# An antibody interface with a Streptomyces ANTAR domain-containing protein

The target was an ANTAR domain-containing protein from Streptomyces: MSVSTCPAVGTPDSSPLPLSRIAAAPLPELLASVNGKVVDGPDLPGVGGGMIERAGRVVFAMRPQQPAEERDLLVRQLLAHREGYSRDEVQAAFAAL

The starting binder was an antibody Fv: VH: QVQLQESGPGLVKPSETLSLTCTVSGFLVSKAALHWVRQAPGKGLEWLGVIIQGGETVYNTPFTSRLTISVDTSKNQFSLKLSSVTAADTAVYYCARIIFSYLAHWGQGTLVTVSS VL: EIVLTQSPDFQSVTPKEKVTITCRASQSIENMLHWYQQKPDQSPKLLIKHATTLDSGIPSRFSGSGSGTDFTLTINSLEAEDAATYYCQQGYTWPWTFGQGTKLEIK

Computed backbone of the complex, before any changes:
């Protein structure tokens, strides 16, 4: 597997966040729950952002000057991917909201 | 075509329990969060609480002892119960659907009057 | 809890003039401030999300600005149908809170 920021999910110590919390909870509370931080990353064409885990923190490196709603959505999508949810599951959950 | 519709008795006696239902279409209650907001006549909007997937609830502080928000997945409905009501609970009650951090879709509201 | 204070409480304005409504938060809420319009006997309607982004279908005469603690809703050429009460709401943390409202009358 060439991309894996979602390693062995399902250990007792790493219960996944429910999609409904990822979609519904205030973003600052979600970030706190995963020891997460949003920073400006490189301004790369076609890249809205990415996620890195380092030193026990999740870092969301997002495109600078990105519109706020786009950033909020992408951070939540990256977090859902980290929790092991598929693209289809995420799309269905956010569309239902 | 998200739609929300509040329903319930328009008149409730003091000390009794106010009970409302929010019937939704265009999404499944099992996959969504729903908020309740109220507005006393001539007053501002007051956030009551939220229920999210899995049944977790968060209530505004003044209501923690009296408020219950619940979900019935078989009927695709949300419910609100507010116990021990007084005239101060007279208000239009709204259910509303969250998108991220804002309330994108609101029901039409239902007036509940608390009176003898 | 985060208190939102709007100013003014109400304002009477001639059509075609500019209106400015402010919302001040008791602590930083970043850009997580949203504006709603409520006409008499109607449900609130979302106008502006994340301080500055117009919701779909909202006329361009509406705009929002600010971040942190100080936010502004501007109506640049007031129309008669803009008579309403306007509310700010923070989505930064639960419990969510609203400003007390600004009633706008057109005369």
């Amino acid at each position: 597997m060439s991309v894996s920021t979602c390693p062995a999910v399902g250990t007792p110590d790493s219960s996944p966040l429910p999609l409904s919390r990822i979609a519904a909870a205030p973003l600052p509370e979600l970030l706190a729950s995963v020891n997460g931080k949003v920073v400006d990353g490189p301004d790369l064409p076609g890249v809205g952002g990415g996620m890195i885990e380092r030193a026990g923190r999740v870092v969301f490196a997002m495109r600078p000057q990105q519109p706020a709603e786009e950033r909020d959505l992408l951070v939540r999508q990256l977090l859902a991917h980290r929790e092991g949810y598929s693209r289809d599951e995420v799309q269905a959950a956010f569309a239902a909201l | 075509q998200v739609q929300l519709q509040e329903s319930g008795p328009g008149l409730v006696k003091p000390s009794e329990t106010l009970s409302l239902t929010c019937t939704v279409s265009g999404f499944l209650v099992s996959k969504a969060a729903l908020h309740w907001v109220r507005q006393a006549p001539g007053k501002g909007l007051e956030w009551l609480g939220v229920i999210i997937q899995g049944g977790e609830t968060v209530y505004n502080t003044p209501f923690t002892s009296r408020l219950t928000i619940s979900v019935d997945t078989s009927k695709n409905q949300f419910s609100l119960k507010l116990s021990s009501v007084t005239a101060a609970d007279t208000a239009v009650y709204y259910c509303a659907r969250i998108i991220f951090s804002y309330l994108a879709h609101w029901g039409q509201g239902t007036l509940v009057t608390v009176s003898s | 809890e985060i208190v939102l204070t709007q100013s003014p409480d109400f304002q009477s304005v001639t059509p075609k003039e500019k209106v400015t409504i402010t919302c001040r938060a008791s602590q930083s809420i970043e850009n997580m401030l949203h504006w709603y319009q409520q006409k008499p006997d109607q449900s609130p309607k979302l106008l502006i999300k994340h301080a500055t982004t117009l919701d779909s279908g909202i006329p361009s005469r509406f705009s929002g600005s600010g971040s942190g603690t100080d936010f502004t809703l501007t109506i640049n050429s007031l129309e008669a149908e803009d008579a309403a009460t306007y509310y700010c709401q923070q989505g930064y943390t639960w419990p969510w809170t609203f400003g007390q409202g600004t009633k706008l009358e057109i005369k």

All structures and binding effects here came from computation, not measurement. Binder residues carry H: (heavy chain) or L: (light chain), and target residues have no prefix. Numbering is sequential along each chain, following no antibody scheme.

In the starting model, CDR-H2 met the target's helical residues S20 and R21, while CDR-L1 and CDR-L3 covered A25 through E29. CDR-H3 touched A24, the loop residues A96 and L97, and a helix bearing the acidic E69 and D72, which L:K49 and L:H50 also reached.

## The heavy-chain loops

In silico, H:I98→Q raised affinity greatly over the start. In CDR-H3, isoleucine had rested against A24, whereas glutamine hydrogen-bonded to that residue's backbone, which probably favored a polar partner. Neighbors shifted too: H:F100 and H:Y102 gained packing against E69, while H:I99 left L97. This design became the current lead.

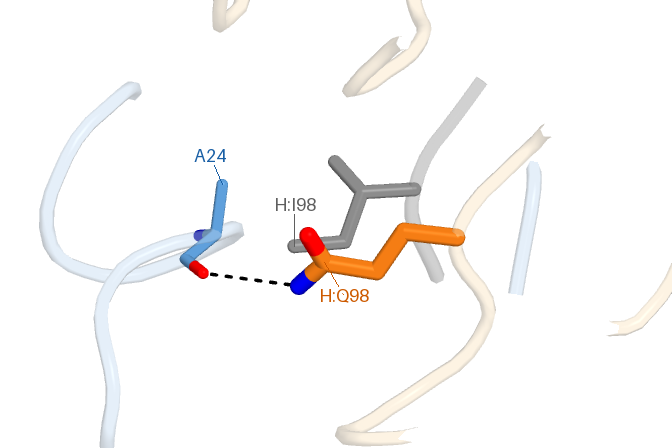
H:I98→Q beside A24, with the old side chain gray, the new one orange and the target's residues blue. These views use one predicted model apiece and draw its polar contacts as dashes; the discussion ignores those that don't recur across predictions.

With H:I52→W, binding was predicted to be much poorer than the current lead's. Tryptophan at this CDR-H2 position touched S20, R21 and A24, just as isoleucine had, while L:W94 lost contact with A25. The bulky ring may have disturbed the fit, but the contacts hardly explained so large a loss.

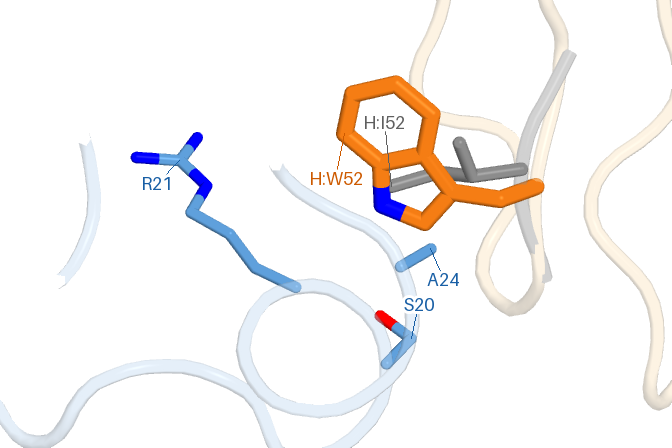
H:I52→W beside S20, R21 and A24.

Next came H:F100→R, which badly hurt modelled binding. The CDR-H3 phenylalanine had lain against E69, D72 and L73, and with arginine no reliable bound arrangement emerged. A positive charge might seem suited to an acidic helix, but acidic side chains also offer carbon surfaces, which the ring probably covered better.

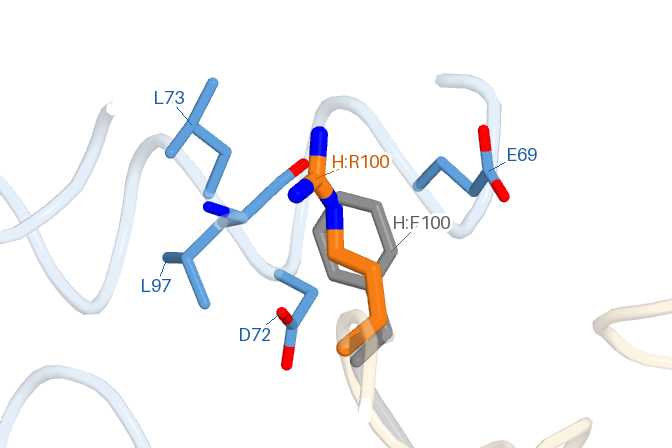
H:F100→R beside E69, D72, L73 and L97.

For H:Q53→S/H:R97→I, computed binding stayed about level with the current lead. Serine kept the backbone hydrogen bond to S20, though not glutamine's packing. H:R97 had only grazed A96, so little was apparently lost when isoleucine made no lasting contact. H:F27 gained contact with A96 and H:F100 with L97, but neither replacement was kept.

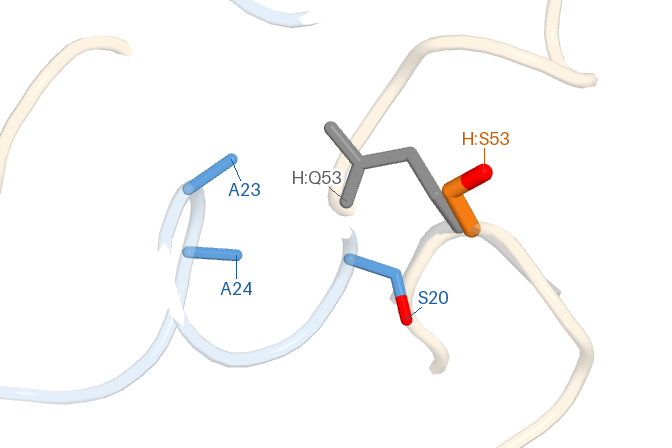
H:Q53→S beside S20, A23 and A24.

In silico, H:I52→D raised affinity. Aspartate packed only against S20, giving up isoleucine's contacts with R21 and A24. H:F100 gained L97, while H:Q53 lost its backbone bond to S20 and L:W94 left A25. A negative charge near R21 may have helped, but aspartate formed no salt bridge, so the cause remained uncertain. This design became the current lead.

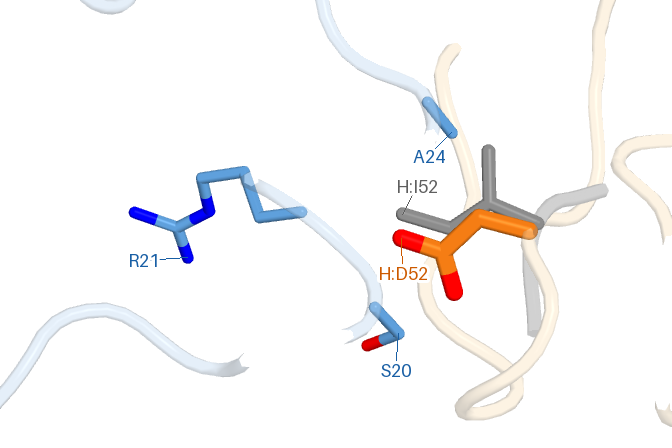
H:I52→D beside S20, R21 and A24.

When H:D52→T/H:E56→W was made, binding was expected to be far poorer. H:D52 had touched S20 and H:E56 had formed a salt bridge with R21, but the new design could not be placed on the target with confidence. Removing both negative charges near an arginine was a plausible cause, although neither replacement could be blamed alone.

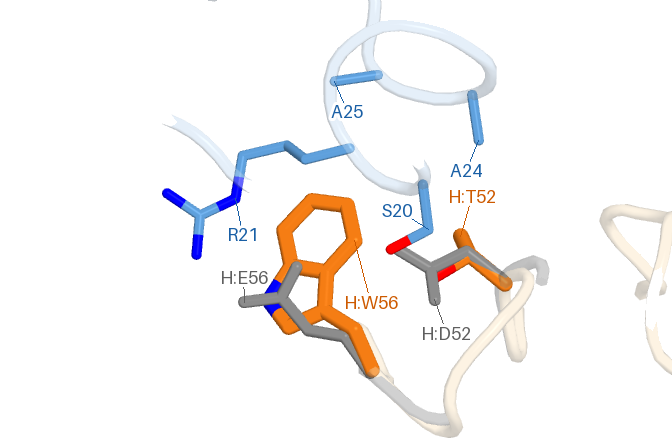
H:D52→T/H:E56→W laid onto the earlier design's pose, beside S20, R21, A24 and A25.

## CDR-L3 and the heavy-chain contacts

The next design, H:K31→R/L:Y92→L, sharply weakened predicted binding. In CDR-H1, lysine had brushed A92, and arginine only skimmed A92 and A96. In CDR-L3, leucine still met P28 as tyrosine had. However, L:M32 left P28, L:T93 lost its hydrogen bond to E29, and the bridge from H:E56 to R21 broke. The tyrosine ring may have supported its neighbors, but its role could not be separated from the heavy-chain replacement.

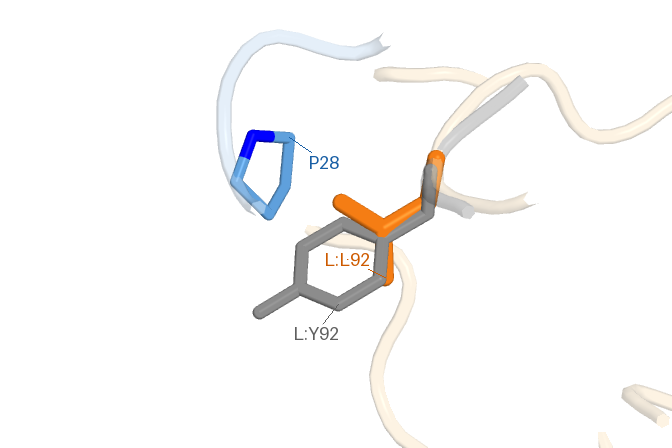
L:Y92→L beside P28.

For L:T93→S, modelled binding was essentially unchanged from the current lead. Threonine in CDR-L3 had hydrogen-bonded to E29, whereas serine made only glancing contact with P26 and E29. That bond seemed to contribute little by itself, as often happens when water can substitute for a polar partner. Threonine was retained.

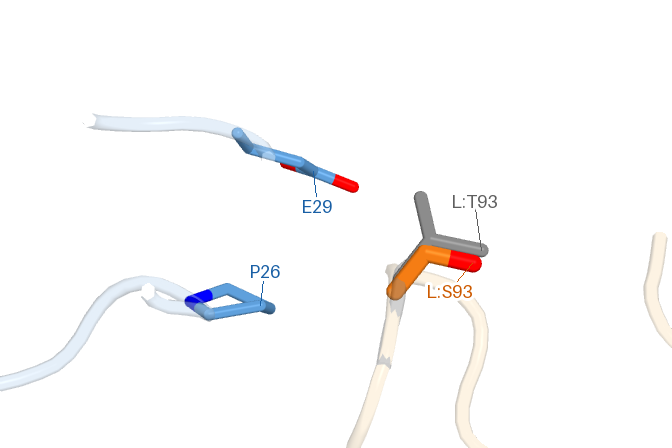
L:T93→S beside P26 and E29.

In silico, H:D52→S lowered affinity steeply. Aspartate's packing against S20 gave way to faint contact with S20 and A24, and H:Y102 stopped packing against E69. Serine offered neither aspartate's charge nor isoleucine's nonpolar surface, which may have left CDR-H2 poorly seated.

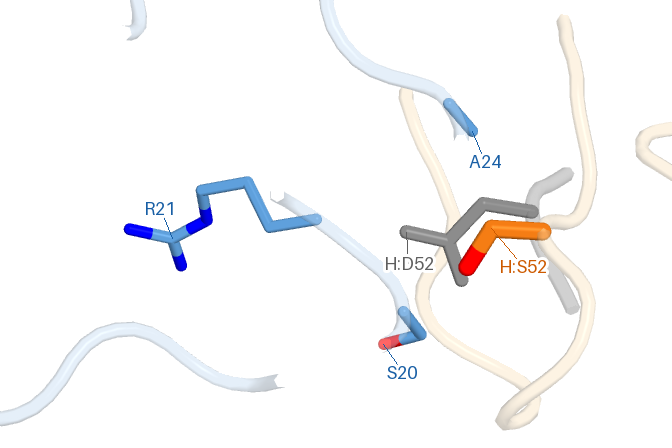
H:D52→S beside S20, R21 and A24.

## The light chain at P28 and the acidic helix

With L:M32→Y/L:H50→W, binding was predicted to be better. Tyrosine in CDR-L1 took over methionine's contact with P28, and aromatic rings often sit well against proline. In CDR-L2, tryptophan kept histidine's contacts with A68 and E69, extended to D72 and hydrogen-bonded to E69. L:T93 also gained packing against E29, and L:W94 regained A25. Both replacements entered the current lead, with their separate shares unresolved.

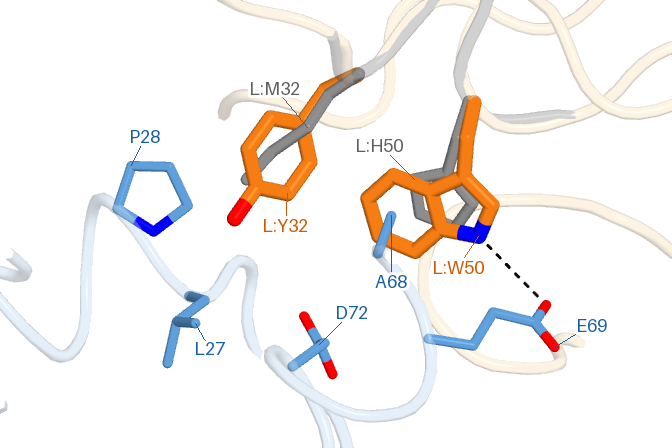
L:M32→Y/L:H50→W beside L27, P28, A68, E69 and D72.

Then came L:W50→M, which hurt computed binding. Methionine held on to A68 but lost the packing against E69 and D72 and the hydrogen bond, and L:W94 again left A25. This single replacement suggested that tryptophan's broad ring and NH donor suited the acidic helix better than a flexible nonpolar chain. Tryptophan stayed.

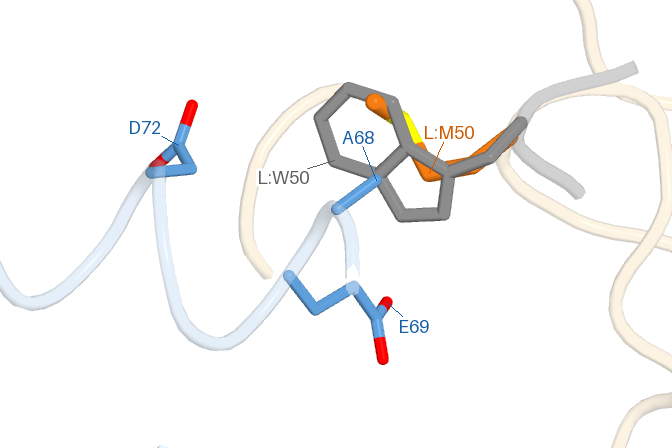
L:W50→M beside A68, E69 and D72.

## The heavy chain along S20 to A24

For H:Q53→L, predicted binding remained close to the current lead's. Glutamine by now lay only loosely against S20, A23 and A24. Leucine packed against S20, while L:W94 lost A25. Together with the earlier serine design, this suggested a tolerant CDR-H2 position, and glutamine was left in place.

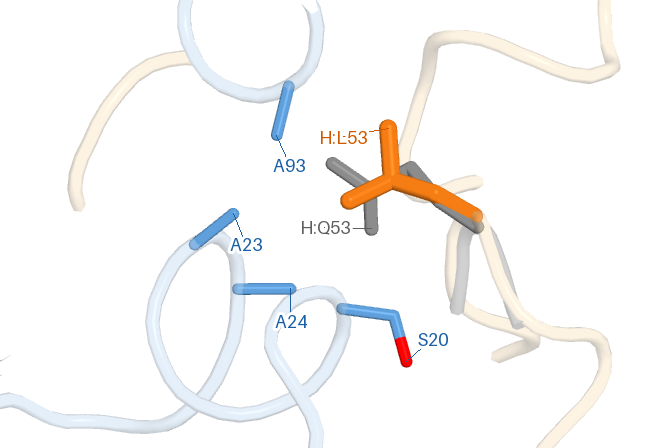
H:Q53→L beside S20, A23, A24 and A93.

In silico, H:D52→Y left affinity about the same. Tyrosine spread across S20, R21, A24 and A25, where aspartate had packed against S20 alone. Wider packing may have compensated for the lost charge, and the result showed that bulk alone was an incomplete explanation for tryptophan's earlier penalty. The current lead kept aspartate.

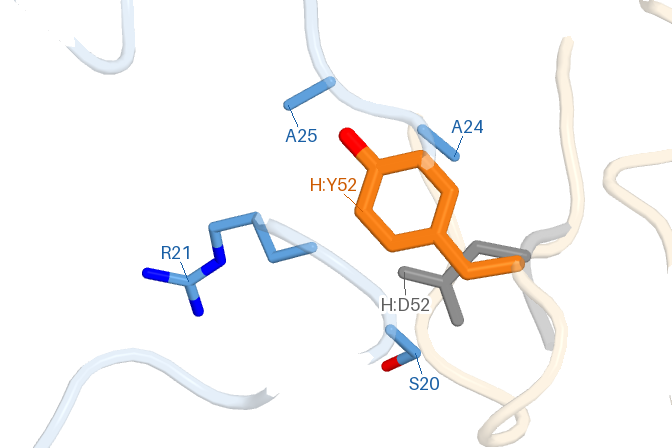
H:D52→Y beside S20, R21, A24 and A25.

When H:Q98→Y was made, binding was expected to be poorer. Tyrosine preserved the hydrogen bond from CDR-H3 to the A24 backbone and added packing there, but H:E56 lost its salt bridge with R21. The rigid ring may have made that bond at the expense of the surrounding fit, a cost the slimmer glutamine apparently avoided.

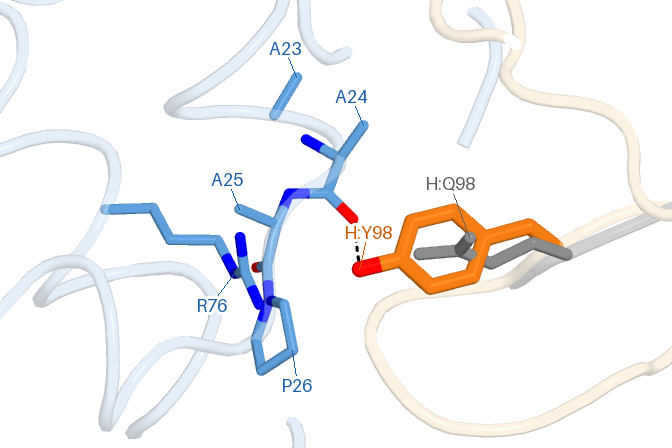
H:Q98→Y beside A23, A24, A25, P26 and R76.

The reversion H:D52→I made little difference to modelled binding. Isoleucine added R21 and A24 to aspartate's contact with S20, and H:Q53 recovered its backbone bond to S20. Aspartate stayed, but its earlier advantage did not reappear alongside the new light-chain residues. That advantage may have depended on the rest of the interface.

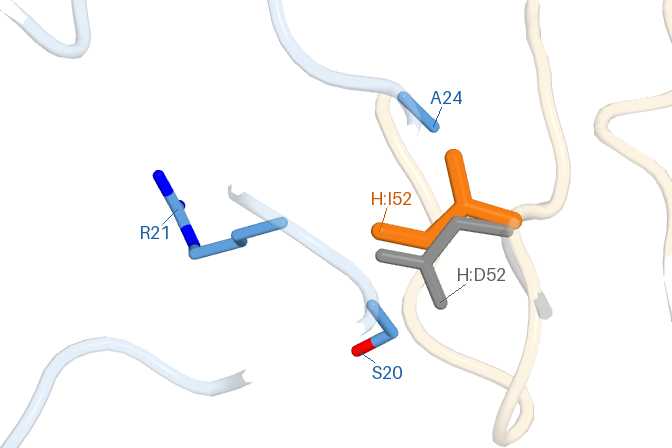
H:D52→I beside S20, R21 and A24.

## The whole interface

The best design overall carried H:I52→D/H:I98→Q/L:M32→Y/L:H50→W and was predicted to bind far better than the start. Its sequence was: VH: QVQLQESGPGLVKPSETLSLTCTVSGFLVSKAALHWVRQAPGKGLEWLGVIDQGGETVYNTPFTSRLTISVDTSKNQFSLKLSSVTAADTAVYYCARQIFSYLAHWGQGTLVTVSS VL: EIVLTQSPDFQSVTPKEKVTITCRASQSIENYLHWYQQKPDQSPKLLIKWATTLDSGIPSRFSGSGSGTDFTLTINSLEAEDAATYYCQQGYTWPWTFGQGTKLEIK

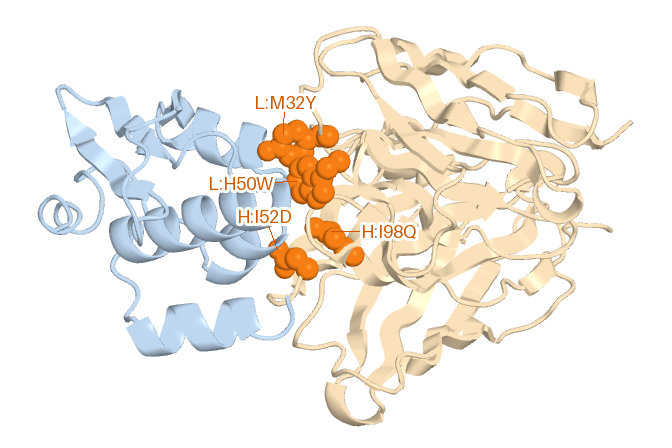
The whole final complex, with the target pale blue, the binder pale orange and the side chains that differ from the start as orange spheres.

Along the target's S20 to A24, the predictions favored a slim hydrogen-bonding side chain at H:98, with glutamine giving the largest single gain. They also favored designs in which acidic H:E56 paired with R21. Aspartate, tyrosine and isoleucine were comparable at H:52 in the final setting, and H:53 appeared permissive.

On the acidic helix, the predictions favored the aromatic rings of H:F100 and L:W50, with L:W50, H:Y102 and L:K49 supplying polar partners for E69. Around A25 to E29, the preferred design presented L:Y32, L:Y92 and L:W94, although none was tested alone, while L:93 accepted threonine or serine.

The replacements to avoid, by these predictions, were serine or tryptophan at H:52, tyrosine or a return to isoleucine at H:98, arginine at H:100 and methionine at L:50, along with the pairs H:D52→T/H:E56→W and H:K31→R/L:Y92→L.